# Designing a minibinder against RecX

A protein surface crowded with charges poses an awkward chemical problem. A binder must cover the nonpolar patches while finding partners for the polar groups it takes away from water. The site considered here, on the regulatory protein RecX from Oceanospirillaceae, is such a surface, with arginines and acidic residues set around a tryptophan, a valine and a serine.

The target sequence, which may be one domain of the protein, is: MKKQKLDPLDRAALMRVAVDLLSRREYSRQELWRKLSPRAADTADVESVLIDLSERHWQSDERFSESFLRSRVARGHGPVRVRQALREKGIKDELVKQSLDACDQDWYQLASDVAAKKLASLKGEPQDIRAKLYRFLAYRGFSSDQIQTVIERVSIEDTCD

The starting design, a minibinder of 63 residues, is: QYSPNQEKRGDAIIEMIEEEVKESKGDPSARKEVKETIEILISSGSFNDEQLSKLMSLKEKLQ

In silico complex, binder last:
């Protein structure tokens, strides 16, 4: 058995913690649940707080998903990796799909930009460079169709000096 | 050091609370709730001096 709470929080204290978190950034409902539940005297109060914050538009999974997606795109992450990360944050599949569709991100262009930056640092025979680039783009979470399209478009020449 | 993202978040928060202040007119329970939220925001450390001044002004409107 574990003792994880020394001073359990009532509803008012849970609200204060939640508002403080939301003042700093967007959170998913599941993220807030995970942060608040271990501290709560009664987890029904966590549910009540999250319902109130959602009704007041302080918390929104839609806004969280949009903000999170923009952040991951700025890091050069592809749609496979972003989709998995959103699911881990508790975003339901319908909203994950809506968020990816609505972001108006040209994933092929992003893969191309990421590939161009990586290509500058790769050395070797053209087939070796292609293999390294493929693995890198897969790690970044681009789909095989996106990776294949980008690799076929990039001019890869022997860079051994 | 302060991030442009944190300043943008603070501005978005103030816009939301400004709307809540307007919507609370004629509803004493809503006005109390909004005032309590502003008090939490003021104490959070998430806002620059200009933003804090706006929050304090909004709190005064709920007297």
């Amino acid at each position: 058995m574990k003792k994880q709470k020394l001073d359990p929080l009532d509803r008012a204290a849970l609200m204060r913690v939640a508002v403080d978190l939301l003042s700093r950034r967007e959170y998913s409902r599941q993220e807030l649940w995970r942060k608040l539940s271990p501290r709560a005297a009664d987890t029904a109060d966590v549910e009540s707080v999250l319902i109130d914050l959602s009704e007041r538009h302080w918390q929104s999974d839609e806004r969280f998903s949009e903000s999170f997606l923009r952040s991951r795109v700025a890091r050069g992450h592809g749609p496979v990796r972003v989709r998995q990360a959103l699911r881990e944050k508790g975003i339901k599949d319908e909203l994950v799909k809506q968020s990816l569709d609505a972001c108006d991100q040209d994933w092929y262009q992003l893969a191309s930009d990421v590939a161009a930056k990586k290509l500058a640092s790769l050395k070797g025979e053209p087939q070796d460079i292609r293999a390294k680039l493929y693995r890198f783009l897969a790690y970044r979470g681009f789909s095989s169709d996106q990776i294949q399209t980008v690799i076929e478009r990039v001019s890869i020449e022997d860079t051994c000096d | 050091q302060y991030s442009p993202n944190q300043e943008k978040r603070g501005d978005a928060i103030i816009e939301m609370i400004e709307e809540e202040v307007k919507e609370s007119k004629g509803d004493p329970s809503a006005r109390k709730e909004v005032k309590e939220t502003i008090e939490i925001l003021i104490s959070s450390g998430s806002f620059n001096d200009e933003q804090l001044s706006k929050l304090m002004s909004l709190k005064e409107k709920l007297q």

The binder meets the target mainly through two helices. Each mutant is made from the current lead and compared with it, and mutations always refer to the binder. All structures and outcomes are computed from models of the interface, and none is measured.

## The flanks of the site

E33Q replaces a glutamate on binder helix 2 that forms a salt bridge with target Arg56 but also lies near the negative charge of target Asp52. The mutant comes out ahead in the prediction and becomes the current lead. Gln33 still rests against the arginine and now hydrogen-bonds to the aspartate. Relieving the repulsion while keeping the side chain's reach probably outweighs the lost salt bridge.

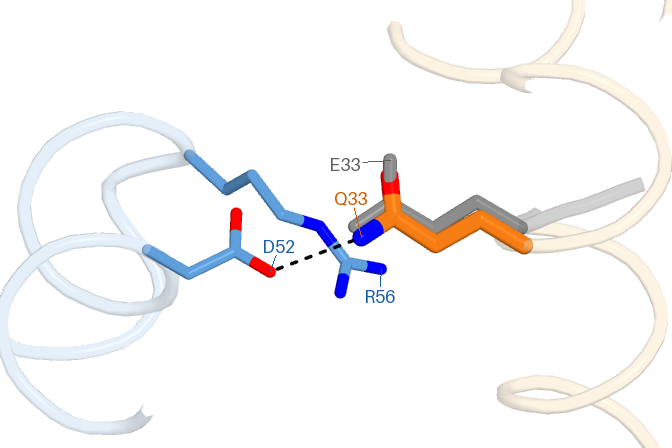
E33Q is shown with target Asp52 and Arg56, with the old side chain in gray, the new one in orange and target residues in blue. Here and below, any dashes link polar atoms that lie close in one sampled model; the discussion ignores those that don't recur across predictions.

Q6V, I13P and F47L alter binder residues that all touch target Ser23, with Gln6 hydrogen-bonding to its backbone and Ile13 also meeting target Trp58. The modelled interface deteriorates. Val6 lies against target Arg25, Phe64, Ser67 and Phe68, Pro13 keeps the isoleucine's partners, and Leu47 has no lasting contact. Proline may strain helix 1, although the three effects cannot be separated.

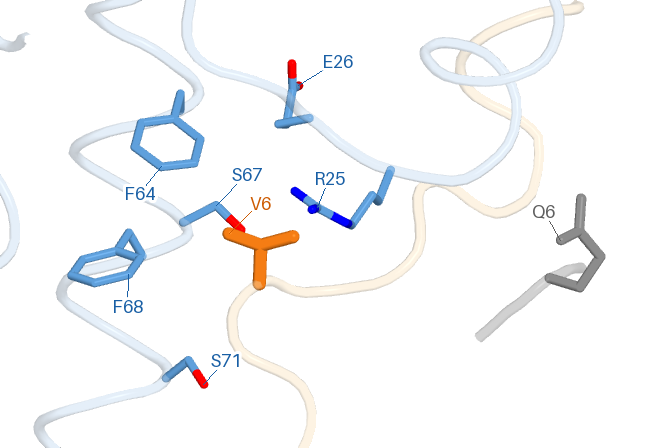
Q6V is shown near target Arg25, Phe64, Ser67 and Phe68, with the old binder laid onto the new pose.

## Around target Val19, Ser23 and Trp58

I40S changes a helix 2 isoleucine that sits against target Arg16 and Val19. The calculation strongly disfavors this mutant. Ser40 only grazes those residues, and binder Met16 loses its contact with target Trp58. A small polar side chain probably cannot cover the nonpolar surface offered by the valine and the arginine's carbon chain.

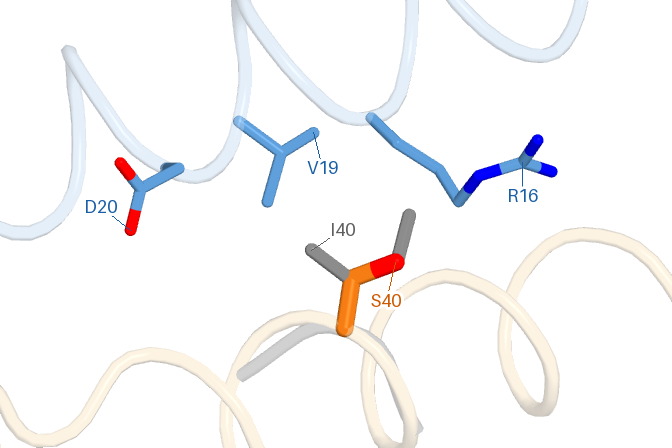
I40S is shown with target Arg16, Val19 and Asp20.

One turn away, T37F replaces a threonine that hydrogen-bonds to target Arg56 and touches target Trp58. The modelled interaction gets much weaker. Phe37 contacts both, as well as target Met15, but lacks the hydroxyl. Binder Gln33 trades packing against the arginine for a hydrogen bond, binder Ile13 leaves the tryptophan, and binder Gln6 loses its bond to target Ser23. Such widespread changes suggest that the bulky ring disturbs the seating of both helices.

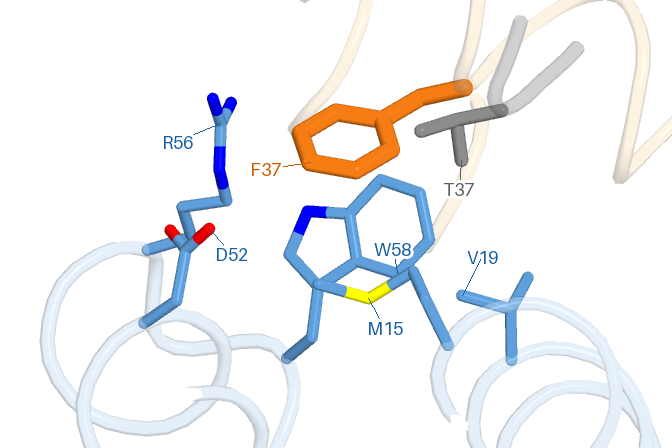
T37F is shown among target Met15, Val19, Asp52, Arg56 and Trp58.

M16Y, Q33E and I40V together change the methionine on target Trp58, the glutamine by target Asp52 and Arg56, and the isoleucine on target Arg16 and Val19. The result is a far poorer predicted binder. It cannot be placed reliably on the target, so its contacts are unknown. Renewed charge repulsion at position 33 and a smaller side chain at position 40 may both contribute.

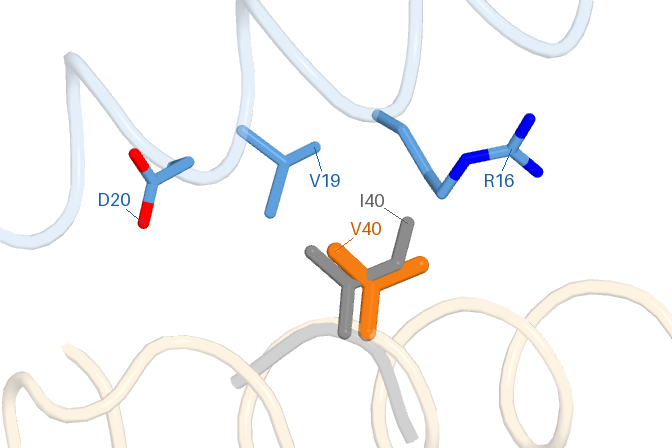
I40V is shown beside target Arg16, Val19 and Asp20.

Q6T, R9N and I13V all fall on helix 1. Binder Gln6 and Ile13 flank Arg9, which hydrogen-bonds to the backbone of target Leu22, lies along target Arg25 and forms a salt bridge with target Glu26. This mutant falls far behind in the prediction, and no dependable bound arrangement emerges. All three side chains are shorter, so the helix may no longer reach its partners.

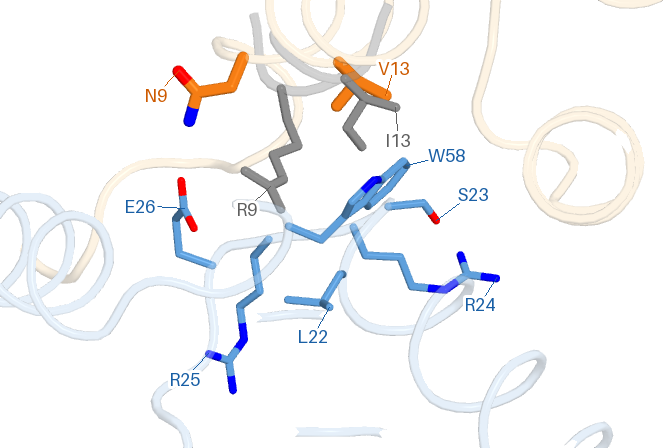
R9N and I13V are laid onto the earlier design's pose, beside target Leu22 to Glu26 and Trp58.

M16Y alone exchanges the helix 1 methionine that touches target Trp58 for an aromatic residue. The calculation disfavors it. Tyr16 keeps the tryptophan contact and adds a hydrogen bond to target Arg63, so the contacts do not explain the result. The rigid ring may simply fit less comfortably than a flexible methionine.

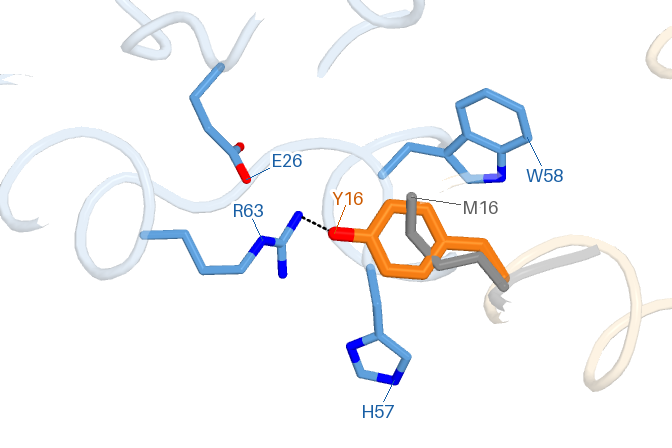
M16Y is shown with target Glu26, His57, Trp58 and Arg63.

## Polar contacts from target Asp20 to Glu26 and at Arg56

S44V replaces a helix 2 serine whose backbone hydrogen-bonds to target Arg24. The modelled interaction is essentially unchanged, and the current lead stays. Val44 rests against target Asp20, while the backbone bond is no longer seen. The gain and the loss may roughly cancel.

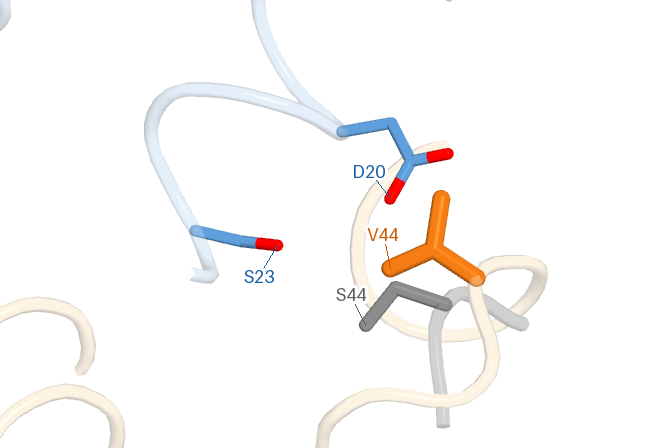
S44V is shown next to target Asp20 and Ser23.

R9K keeps the positive charge of the binder arginine that engages target Arg25, Glu26 and the backbone of Leu22. The modelled interface deteriorates sharply. Lys9 retains the salt bridge and the contact with target Arg25 but loses the backbone hydrogen bond, and binder Phe47 comes away from target Ser23. Charge alone appears insufficient here, perhaps because arginine's broad guanidinium group can serve several partners at once.

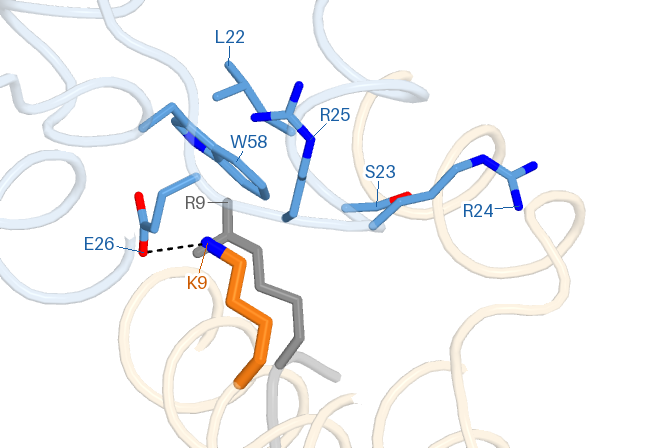
R9K is shown with target Leu22 to Glu26 and Trp58.

Q33H puts a ring in place of the glutamine that hydrogen-bonds to target Asp52 and leans on target Arg56. The mutant is a poorer predicted binder. His33 makes no persistent contact with the target, suggesting that this position needs glutamine's reach and flexibility as well as the absence of a negative charge.

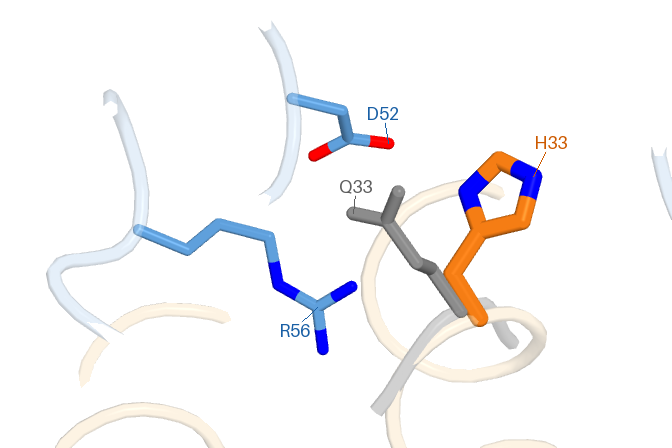
Q33H is shown with target Asp52 and Arg56.

S44N returns to the serine whose backbone bonds to target Arg24. The mutant comes out about level in the prediction and is not carried forward. Asn44 keeps that bond and adds hydrogen bonds to target Asp20 and Ser23, while binder Gln6 loses its bond to the backbone of that serine. This loss, or the cost of taking polar groups out of water, may offset the gain.

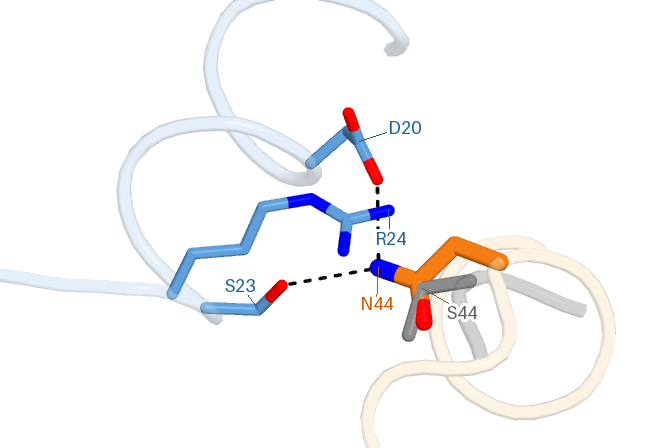
S44N is shown with target Asp20, Ser23 and Arg24.

Q6D, R9W and Q33H replace the binder residues that hydrogen-bond to target Ser23, Leu22 and Asp52, respectively. The calculation heavily disfavors the combination and gives no trustworthy placement for the binder. His33 is already unfavorable alone, and the lysine mutant suggests that giving up Arg9 adds a substantial cost. The part played by Asp6 is unknown.

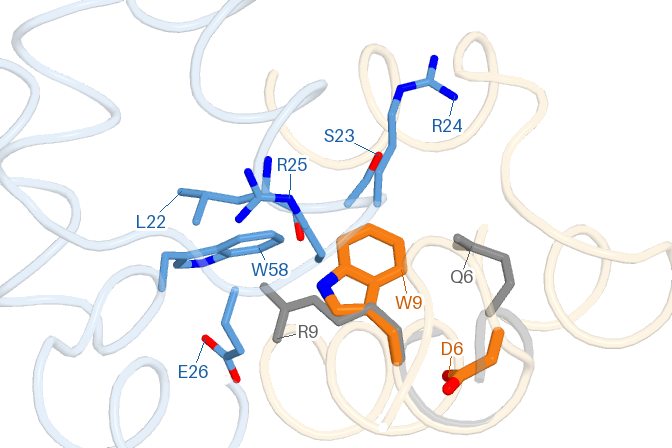
R9W and Q6D are laid onto the earlier design's pose, near target Leu22 to Glu26 and Trp58.

## The faces of both binder helices

Q33T, L41A and F47L shrink the glutamine beside target Asp52 and Arg56, the helix 2 leucine on target Val19 and Trp58, and the loop phenylalanine on target Ser23. The modelled interaction gets weaker. Thr33 only brushes the arginine, Ala41 scarcely reaches the serine, and Leu47 has no stable partner. Binder Ile40 gains contact with target Asp20, and binder Ser46 shifts its hydrogen bond to the backbone of target Ser23, which binder Gln6 releases. Reduced packing is a plausible cause, though no single mutation can be blamed.

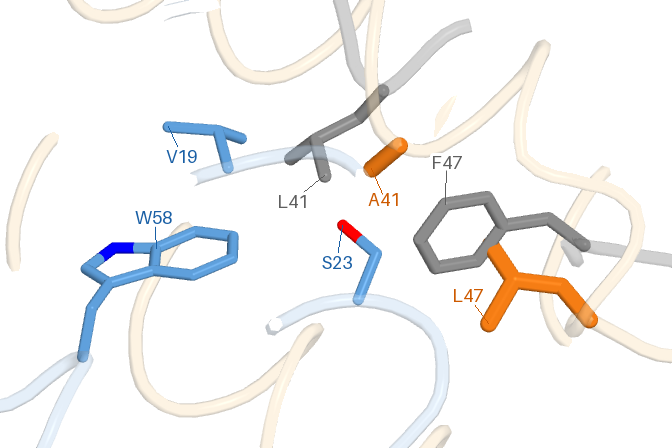
L41A and F47L are shown with target Val19, Ser23 and Trp58.

Q6R, E20R and Q33K each introduce a positive charge. Binder Glu20, on helix 1, forms a salt bridge with target Arg56 and a hydrogen bond with target Trp58, while the glutamines bond to target Ser23 and Asp52. The mutant comes out far behind in the prediction, with its position on the target unresolved. Repulsion between target Arg56 and the new charges at binder positions 20 and 33 is a likely contributor.

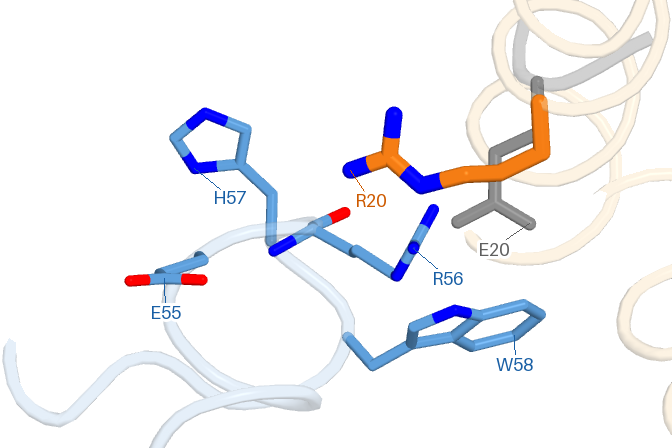
E20R is shown with target Glu55, Arg56, His57 and Trp58.

Q6E, R9W and I17L change the helix 1 residues that meet the target at Ser23, around Glu26 and at Trp58, respectively. This is a much poorer predicted binder. It adopts a different pose, in which Glu6 pairs with target Arg135, Trp9 lies against target Phe136 and Tyr139, and Leu17 makes no consistent contact. Losing Arg9 may remove an anchor for the original pose, and the new contacts apparently do not compensate.

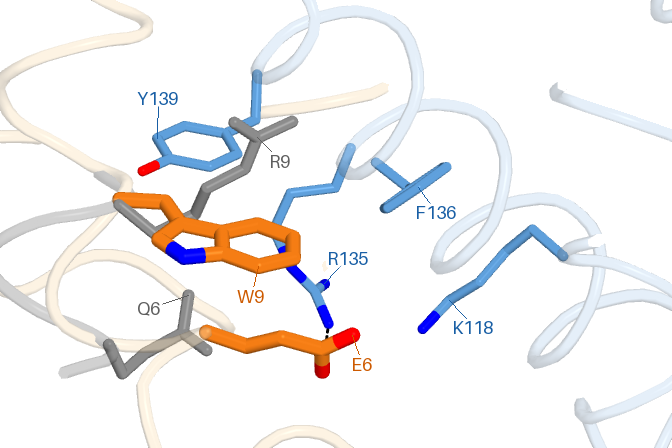
R9W and Q6E are shown near target Lys118, Arg135, Phe136 and Tyr139, with the old binder laid onto the new pose.

A12E, I17V and S44N alter a helix 1 alanine with no regular target contact, the isoleucine on target Trp58, and the serine bonded to target Arg24. The modelled interface improves, and this mutant becomes the current lead. Val17 stays on the tryptophan, and Asn44 again adds hydrogen bonds to target Asp20 and Ser23, this time with the bond from binder Gln6 intact. Glu12 sits near the like charge of target Glu26, which offers no obvious benefit. Since S44N alone is neutral, the gain seems to need at least one of the other mutations, but the contacts do not show which.

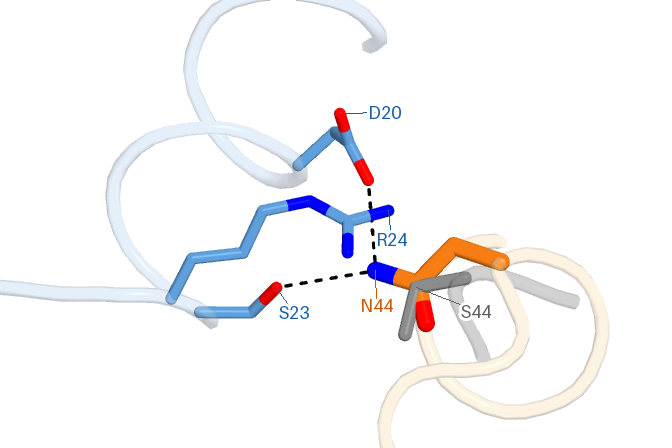
S44N is shown beside target Asp20, Ser23 and Arg24.

Y2F removes the hydroxyl from a tyrosine in the loop before helix 1, which touches target Ser67 and Ser71. The calculation shows no clear preference, so the current lead is kept. Phe2 has no sustained contact, and binder Gln6 loses its bond to target Ser23. These peripheral contacts may therefore contribute little.

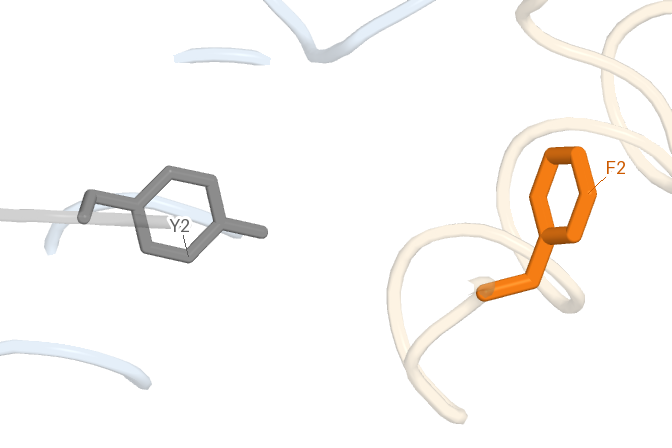
Y2F is shown with the old binder laid onto the new pose and no target residue close enough to draw.

R9M, E20V and I40V remove the binder's salt bridges to target Glu26 and Arg56 and shorten the side chain on target Arg16 and Val19. The modelled interaction becomes far weaker, and no reliable bound structure results. Nonpolar replacements probably leave the target's charges without partners, although the individual effects remain unresolved.

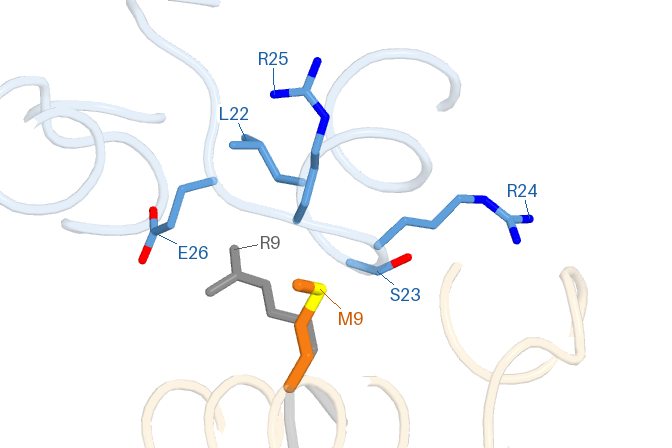
R9M is laid onto the earlier design's pose, beside target Leu22 to Glu26.

## The interface as a whole

The best design overall carries A12E, I17V, E33Q and S44N. It comes out far ahead of the starting design in the prediction, and its interface is modelled with confidence.

Its sequence is: QYSPNQEKRGDEIIEMVEEEVKESKGDPSARKQVKETIEILISNGSFNDEQLSKLMSLKEKLQ

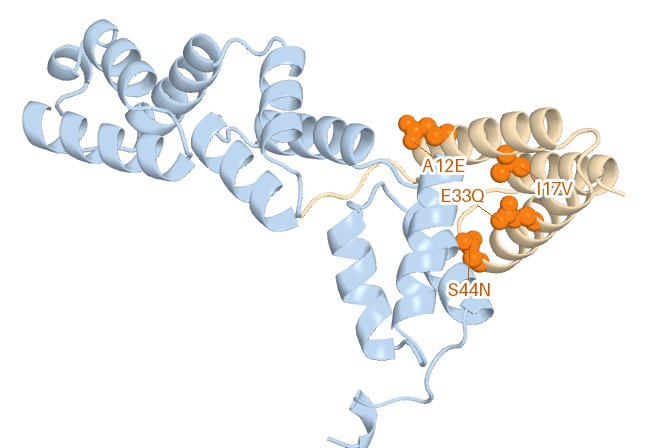
The whole final complex is shown with the target in pale blue, the binder in pale orange and side chains that differ from the start as orange spheres.

The predictions favor a closely fitted nonpolar center bordered by specific polar contacts. Binder Ile13, Met16, Val17 and Leu41 gather around target Trp58, while binder Ile40 and Leu41 cover target Val19. Single mutations give the strongest support to three binder residues: arginine at 9, which reaches both target Glu26 and the nearby backbone, a compact hydrogen-bonding threonine at 37, and a substantial aliphatic side chain at 40.

Near target Asp52 and Arg56, the calculation prefers glutamine at binder position 33, although only its contact with the arginine persists in the final model. Binder Glu20 also appears worth keeping, but it is changed only alongside other residues. Position 44 accepts serine, valine or asparagine, and position 2 accepts tyrosine or phenylalanine.

The predictions argue against replacing binder Arg9, even with lysine, and against aromatic rings at 16 or 37 or a small polar residue at 40. Combined mutations also suggest avoiding proline within helix 1 and positive charges facing target Arg56. Added contacts are not enough in themselves, and the favored designs are those that preserve the fit of both helices.